How do you grip a surface that mixes charged arginines, exposed backbone and greasy helical side chains? Each calls for a different partner, and burying a polar group without one has a cost. That is the problem posed by this site on a RES domain-containing protein from Alphaproteobacteria, approached here with a nanobody. Nothing below was measured: structures and outcomes alike are computed.

The target: MMPPSRKPRDNDLIDALEASEKIIYDGRVWRVLRAGRDSLAGSRPQGRWDDGSFDVLYTAREADGALAEIYFHLMRGQPVFPSRMEFTLAEISLNLKRALKLADLAALDSLGVDTGNYGRAHFARRLTEYTRTQEIAETAHFLDFDGLIVPNARWDCDNVVIFTGRVGPEAISTIAEQSPVDWEAWKQRANFP

The starting nanobody: QVQLVESGGGLVQAGGSLRLSCAASGFTLSAFRVGWYRQAPGKEREFVAAINDYYDKTYYADSVKGRFTISRDNAKNTVYLQMNSLKPEDTAVYYCAVLDIYDSPDSLDADYWGQGTQVTVSS

A model of the two together, with the target as the first chain:
């Protein structure tokens, strides 16, 4: 066998994910995106749950979870977001047939994720966390899961990371879009200071 | 008064070097993935390099790997592009831009662009 151009997969991780619960997710998810963009378009951001080798769509199971991810990552502490005059909150109907659910931080810790400050880690610890979470996501994609259900780092809800290449067009559709997001109204409703 | 300003462009002979700067005012640049792009006369804008919103993760177009280095100085709210071994085909207007957390590192759909700085490499 030719040597791979990348690190071989962790056989213990493969075994753990094959033994993990596969679930059907049939419900709604929410995504915040820049106004004017396609709410169903996947990308390869190399975020927490993708290594850049496949297309993903990051969503949350609650609208506030989707808003919190964008707010805390990009907006908090900024006087004006320079290239983000408007965001859209998209509500999406989703049917996943074979999702991997990692229900809480204990499940992530059991798979070797550094969960000490999930989503808030210092740069060095964030790099270590993302190396493992990206490896988990790539392995799940390799094993034909169509998405991940994982804890949101900023809100008390789940995120659903959709492997868009595994999802047919009948399984995903936009229900509604609300634009622009009113961040000040959301902050007040979400009880931020 | 939010700005993203490129500087450091100019005329240089092939094989030479230039260092471009992308300075931000009115917002904290380290919170964003920052990319360098270029557009040559008669060509479409193309990705050159990107640096993440956390330190030391960098991405390069194949055409510049080994010759260009992207870096940041958070104290100066500035991202740099060190360009070495310049070739005439590197001649372009160079732009910096900010990306959000859901953009691919090489996305051409950046939301906020600087005004650009001209780099001309003479043969």
């Amino acid at each position: 066998m030719m040597p791979p151009s990348r690190k071989p997969r962790d056989n213990d991780l493969i075994d753990a994910l094959e033994a993990s619960e596969k679930i059907i997710y049939d419900g709604r998810v929410w995504r915040v995106l820049r106004a004017g963009r396609d709410s169903l378009a996947g990308s390869r951001p190399q975020g927490r749950w993708d290594d850049g080798s496949f297309d993903v769509l990051y969503t949350a199971r609650e609208a506030d979870g989707a808003l919190a991810e964008i707010y805390f990552h990009l907006m908090r502490g900024q006087p004006v977001f320079p290239s983000r005059m408007e965001f859209t909150l998209a509500e999406i109907s989703l049917n996943l047939k074979r999702a991997l659910k990692l229900a809480d931080l204990a499940a992530l810790d059991s798979l070797g994720v550094d969960t000490g400050n999930y989503g808030r880690a210092h740069f060095a610890r964030r790099l270590t966390e993302y190396t493992r979470t990206q490896e988990i996501a790539e392995t799940a994609h390799f094993l034909d899961f169509d998405g991940l259900i994982v804890p949101n780092a900023r809100w008390d809800c789940d995120n659903v990371v959709i492997f868009t290449g595994r999802v047919g067009p009948e399984a995903i559709s936009t229900i509604a879009e609300q634009s622009p997001v009113d961040w000040e109204a959301w902050k007040q409703r979400a009880n931020f200071p | 008064q939010v700005q993203l300003v490129e500087s450091g462009g100019g005329l240089v002979q092939a094989g030479g070097s230039l260092r471009l700067s992308c300075a931000a005012s009115g917002f904290t640049l380290s919170a964003f993935r920052v990319g360098w792009y270029r557009q040559a006369p008669g060509k479409e804008r193309e990705f050159v390099a990107a640096i993440n919103d956390y330190y030391d993760k960098t991405y390069y177009a194949d055409s510049v790997k080994g010759r260009f280095t992207i870096s940041r100085d958070n104290a100066k709210n500035t991202v740099y592009l060190q360009m070495n071994s310049l070739k005439p085909e590197d001649t372009a207007v160079y732009y910096c831009a900010v990306l959000d957390i859901y953009d691919s590192p090489d996305s051409l759909d950046a939301d906020y662009w600087g005004q650009g700085t001209q780099v001309t490499v003479s043969s």

Numbering is sequential along each chain, with no antibody scheme. Substitutions are always in the nanobody, and the residues they contact belong to the target. Each variant is built on the current lead and compared with it.

## Variant 1: position 101

Ile101 to Pro, in CDR3, is predicted to bind worse. Isoleucine rests against the target's helical Ile70 and His73, while proline reaches only His73. Nanobody Ser104 also loses its packing on Arg44, so the ring may both cover less surface and distort the loop.

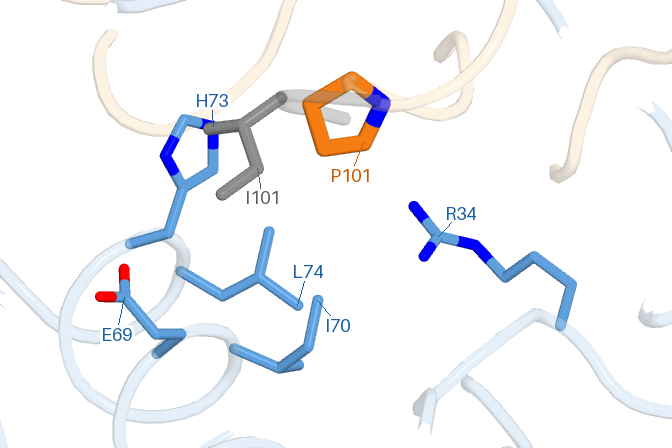
Ile101 to Pro near Ile70, His73 and Leu74, with the old side chain gray, the new one orange and target residues blue. Here and below, any dashes link polar atoms that lie close in one sampled model; a bond that most other predictions lack is treated as absent in the text.

## Variant 2: positions 32 and 105

Phe32 to Tyr in CDR1, with Pro105 to Val in CDR3, is predicted to be tolerated, without gain. The aromatic ring moves from Leu74 to Gln78. Valine trades Pro45 for Gln46 and forms a backbone hydrogen bond with Arg44, plausibly because it has the amide hydrogen that proline lacks. The lead stays.

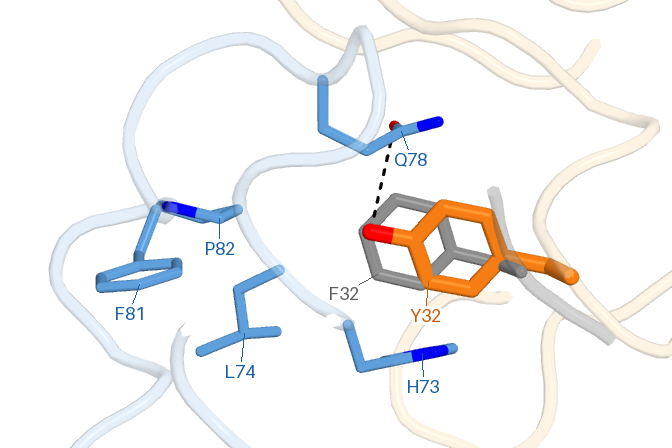
Phe32 to Tyr near target Leu74 and Gln78.

## Variant 3: positions 100 and 105

Two CDR3 substitutions, Asp100 to Ser and Pro105 to Glu, are predicted to be severely damaging. The variant cannot be placed reliably on the target. Serine cannot replace the aspartate's salt bridge to Arg34, and glutamate puts a charge where proline lay against Pro45. Either could be responsible.

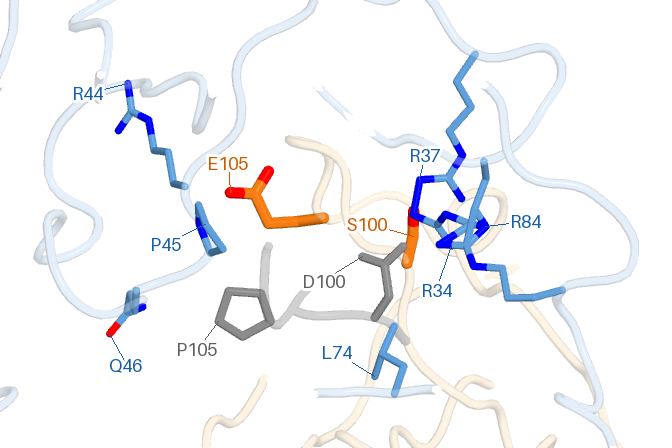
Asp100 to Ser and Pro105 to Glu, overlaid on the earlier pose near target Arg34 and Pro45.

## Variant 4: positions 31 and 104

With Ala31 to Gly in CDR1 and Ser104 to Pro in CDR3, the nanobody is predicted to bind worse. Position 31 only grazes the target either way. Ser104, however, packs against Arg44 and hydrogen-bonds to its backbone, and proline keeps neither contact, which makes it the likelier cause.

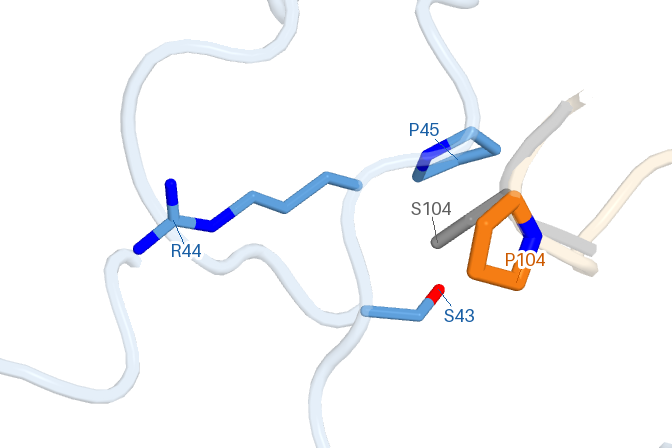
Ser104 to Pro beside target Ser43, Arg44 and Pro45.

## Variant 5: positions 103 and 105

Asp103 to Glu plus Pro105 to Ser, both in CDR3, is far inferior by the score, and no dependable binding mode emerges. Asp103 bridges Arg34 and Arg37. Glutamate keeps the charge but may hold it too far out, while serine removes the ring that lay on Pro45.

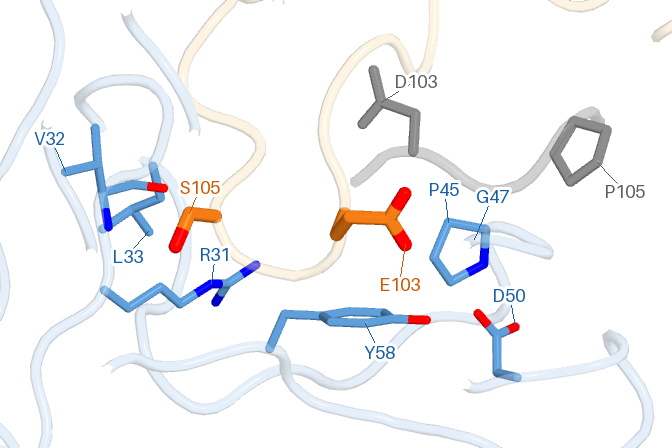
Asp103 to Glu and Pro105 to Ser, overlaid on the earlier pose near target Arg31, Pro45 and Tyr58.

## Variant 6: positions 27 and 109

Phe27 to Tyr in CDR1 and Asp109 to Tyr in CDR3 are together predicted to be neutral. The ring at 27 shifts from Pro82 to Met85, and position 109 loses its backbone hydrogen bond to Arg37. New polar contacts from nanobody Gln1 to Arg84 and Asp53 to Arg76 may compensate. The lead is unchanged.

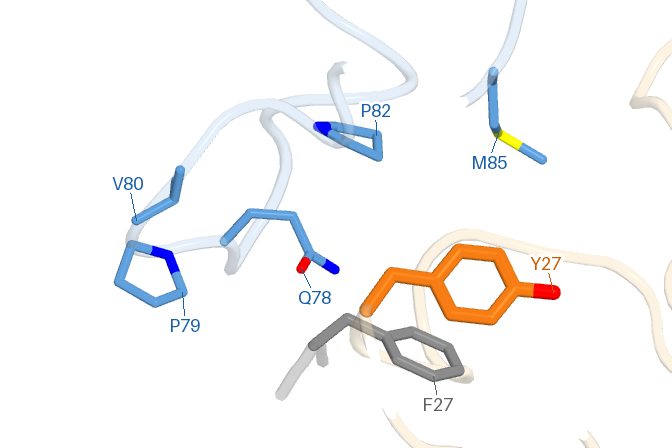
Phe27 to Tyr near target Pro82 and Met85.

## Variant 7: position 33

Arg33 to Lys, in CDR1, is predicted to bind better. Arginine donates a hydrogen bond to the Pro45 backbone, whereas lysine packs against that proline, and nanobody Lys57 gains a hydrogen bond to Gln46. The slimmer side chain may fit this loop more comfortably. This becomes the current lead.

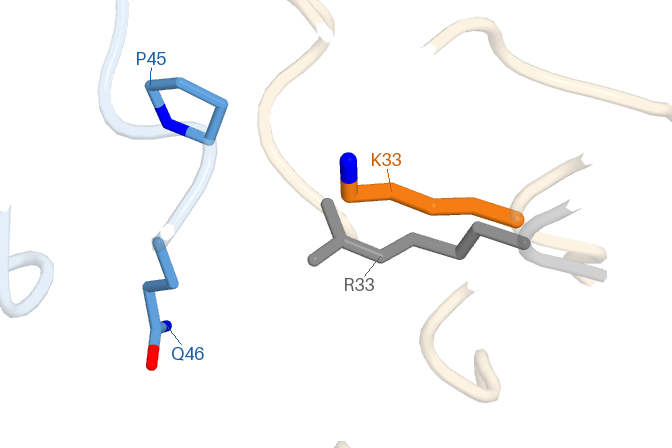
Arg33 to Lys beside target Pro45 and Gln46.

## Variant 8: positions 53 and 110

Combining Asp53 to His in CDR2 with Ala110 to Val in CDR3 is predicted to be highly damaging, leaving the complex uncertain. In the lead, Asp53 merely brushes His73 and Ala110 brushes Arg37, so these contacts do not explain the loss.

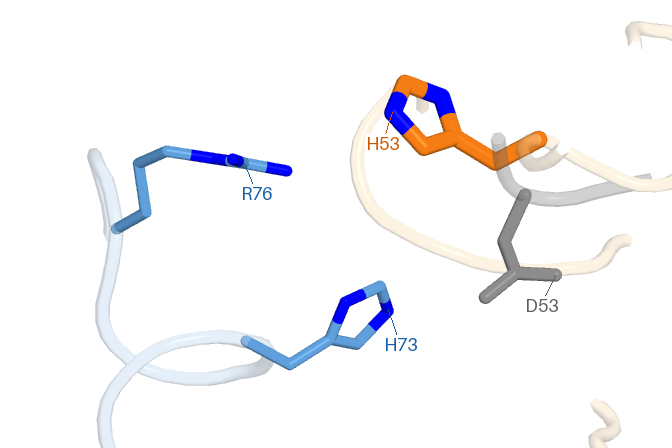
Asp53 to His, overlaid on the earlier pose near target His73 and Arg76.

## Variant 9: positions 54 and 111

Tyr54 to Trp in CDR2, with Asp111 to Ile in CDR3, is predicted to be advantageous. Tryptophan gives up tyrosine's contacts with His73, keeps Tyr130, adds Leu127 and hydrogen-bonds to the Gln46 backbone. Isoleucine sacrifices salt bridges to Arg34 and Arg37 but lies against Arg34 and Met85, while nanobody Asp109 picks up a bridge to Arg37. Extra nonpolar contact may outweigh the lost charge. Both substitutions are carried forward.

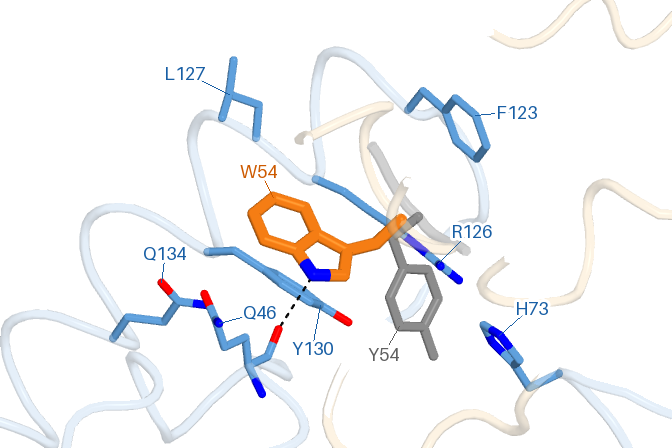
Tyr54 to Trp among target Gln46, His73, Leu127 and Tyr130.

## Variant 10: positions 101 and 102

Ile101 to Leu and Tyr102 to Glu, neighbors in CDR3, give a variant predicted to bind much worse. Leucine retains Ile70 and His73 but lets go of Leu74. Glutamate finds a salt bridge with Arg31 but abandons the ring's packing on Tyr58 and Ile70, and nanobody Asp103 loses its bridge to Arg34. A new ion pair seems a poor exchange for these contacts.

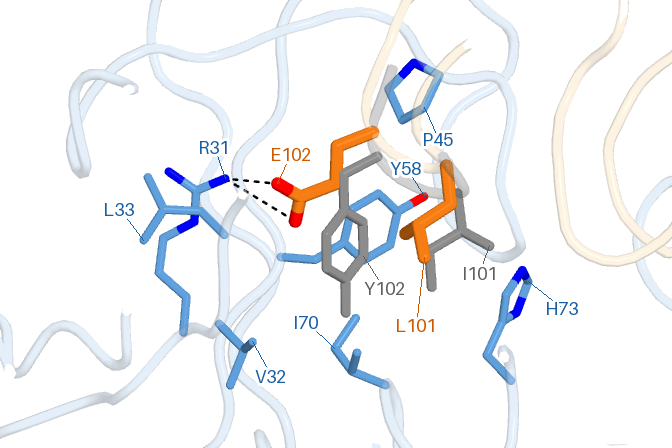
Ile101 to Leu and Tyr102 to Glu near target Arg31, Tyr58, Ile70 and His73.

## Variant 11: positions 53 and 102

Asp53 to Trp in CDR2, paired with Tyr102 to Phe in CDR3, is inferior by the score. Phenylalanine preserves the packing on Tyr58 and Ile70 and the backbone hydrogen bond to Ser43. Tryptophan replaces a hydrogen bond to His73 with packing on His73 and Tyr130, and nanobody Tyr59 loses its hydrogen bond to Gln46. Those polar losses may matter, though the missing hydroxyl at 102 could too.

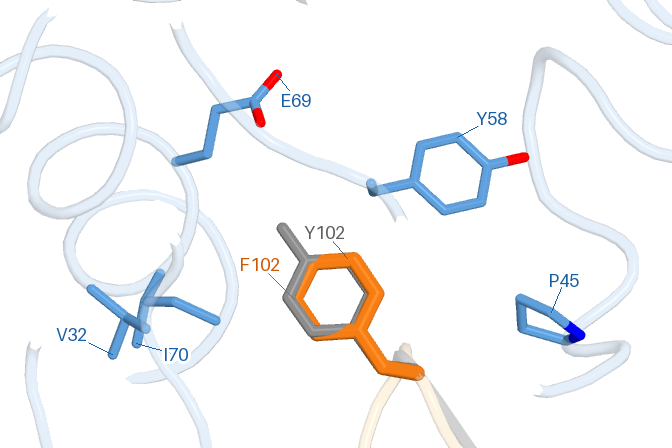
Tyr102 to Phe near target Tyr58 and Ile70.

## Variant 12: position 54

Trp54 to Ile, in CDR2, is predicted to bind about as well. Isoleucine drops Leu127 and the hydrogen bond to Gln46 but sits against His73 and Tyr130, suggesting that a nonpolar side chain suffices here. The lead keeps tryptophan.

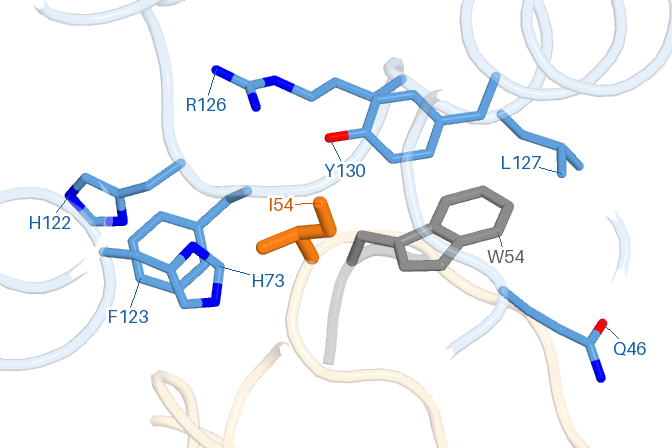
Trp54 to Ile near target His73, Leu127 and Tyr130.

## Variant 13: positions 27 and 31

Phe27 to Tyr and Ala31 to His, both in CDR1, are predicted to be tolerated, with little net change. Phenylalanine only skims Gln78, whereas tyrosine packs on Gln78 and Pro82 and hydrogen-bonds to the Leu74 backbone. Position 31 swaps a hydrogen bond with His73 for one with Arg76. Losses elsewhere, including nanobody Asp53's bond to His73, may cancel the gains. Neither substitution is kept.

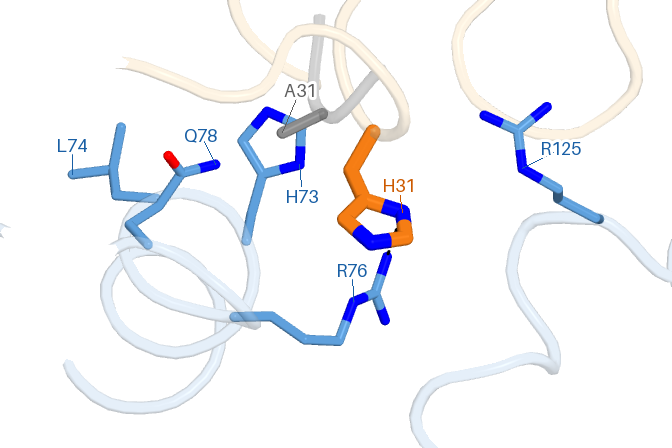
Ala31 to His near target His73 and Arg76.

## Variant 14: positions 30 and 59

Ser30 to His in CDR1, together with Tyr59 to Val in CDR2, is superior by the score. Histidine settles on Phe123, where serine had no lasting contact. Valine gives up tyrosine's packing and hydrogen bond with Gln46, but nanobody Asn52 and Tyr55 now hydrogen-bond to that residue, perhaps using the freed space. This becomes the current lead.

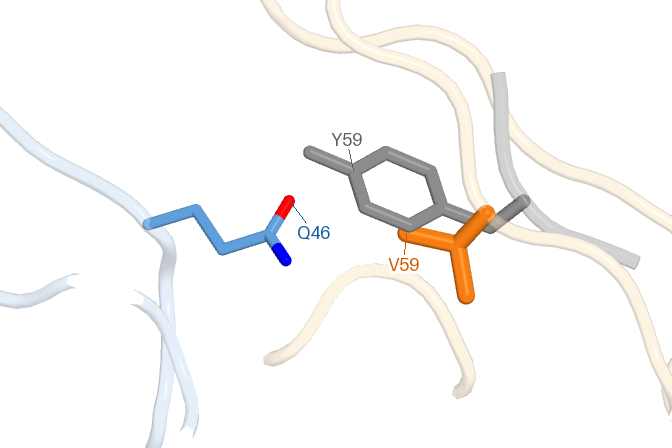
Tyr59 to Val beside target Gln46.

## Variant 15: positions 100 and 104

Asp100 to Gln with Ser104 to Trp, both in CDR3, is predicted to bind far worse, and its placement is unresolved. Glutamine lacks the charge that pairs with Arg34, and tryptophan is probably too bulky for serine's place against Arg44.

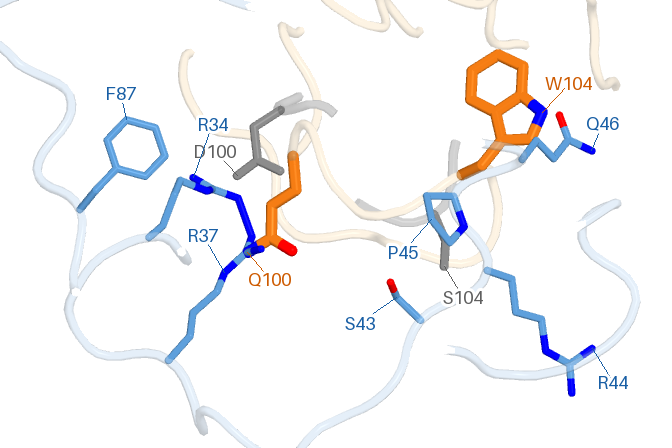
Asp100 to Gln and Ser104 to Trp, overlaid on the earlier pose near target Arg34 and Arg44.

## Variant 16: positions 30 and 54

His30 to Ser in CDR1 and Trp54 to Tyr in CDR2 restore two starting residues and are predicted to be neutral. Serine now touches Phe123 too. Tyrosine keeps tryptophan's contacts with His73 and Arg126, exchanging His122 for Phe123. This hints that Val59 and Ile111 mattered more than their partner substitutions, though neither was tested alone. The lead stays.

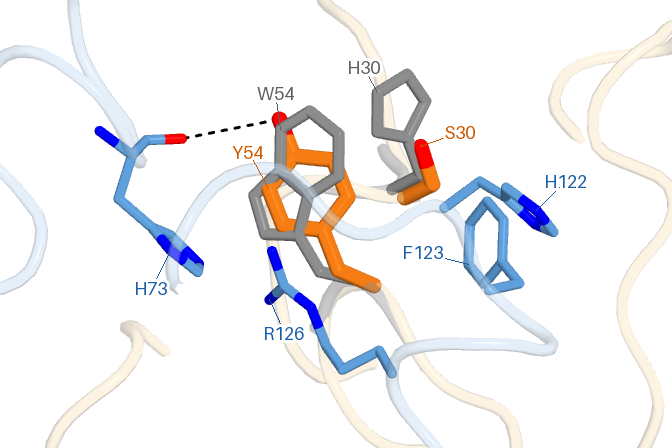
His30 to Ser and Trp54 to Tyr near target His73, His122, Phe123 and Arg126.

## What this target wants

The best design is variant 14, carrying Ser30 to His, Arg33 to Lys, Tyr54 to Trp, Tyr59 to Val and Asp111 to Ile. It is predicted to bind far better than the start, with a confidently modelled interface.

Its sequence: QVQLVESGGGLVQAGGSLRLSCAASGFTLHAFKVGWYRQAPGKEREFVAAINDWYDKTVYADSVKGRFTISRDNAKNTVYLQMNSLKPEDTAVYYCAVLDIYDSPDSLDAIYWGQGTQVTVSS

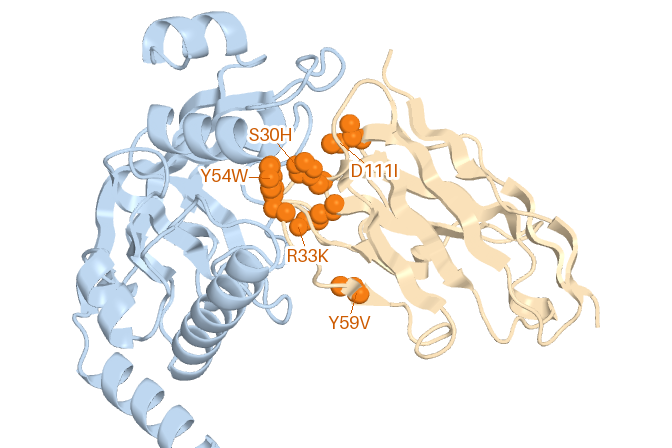
The final complex, with the target pale blue, the nanobody pale orange and substituted side chains as orange spheres.

The predictions favor leaving the center of CDR3 intact: aspartates at nanobody positions 100 and 103 for the target's Arg34 and Arg37, isoleucine at 101 against the Ile70 helix, tyrosine at 102 against Tyr58, and a small hydrogen-bonding serine at 104 beside Arg44. Much of this evidence comes from paired substitutions, so individual roles remain inferences.

Around that core, they favor lysine at 33 against Pro45 and, more tentatively, a compact residue at 59 near Gln46 and a nonpolar one at 111 against Arg34 and Met85. Position 54 accepts aromatic or aliphatic bulk, and 27 and 30 appear permissive. They argue against proline at 101 or 104, against replacing the ring at 102 or the proline at 105 with a charge, and against a large ring in place of Asp53.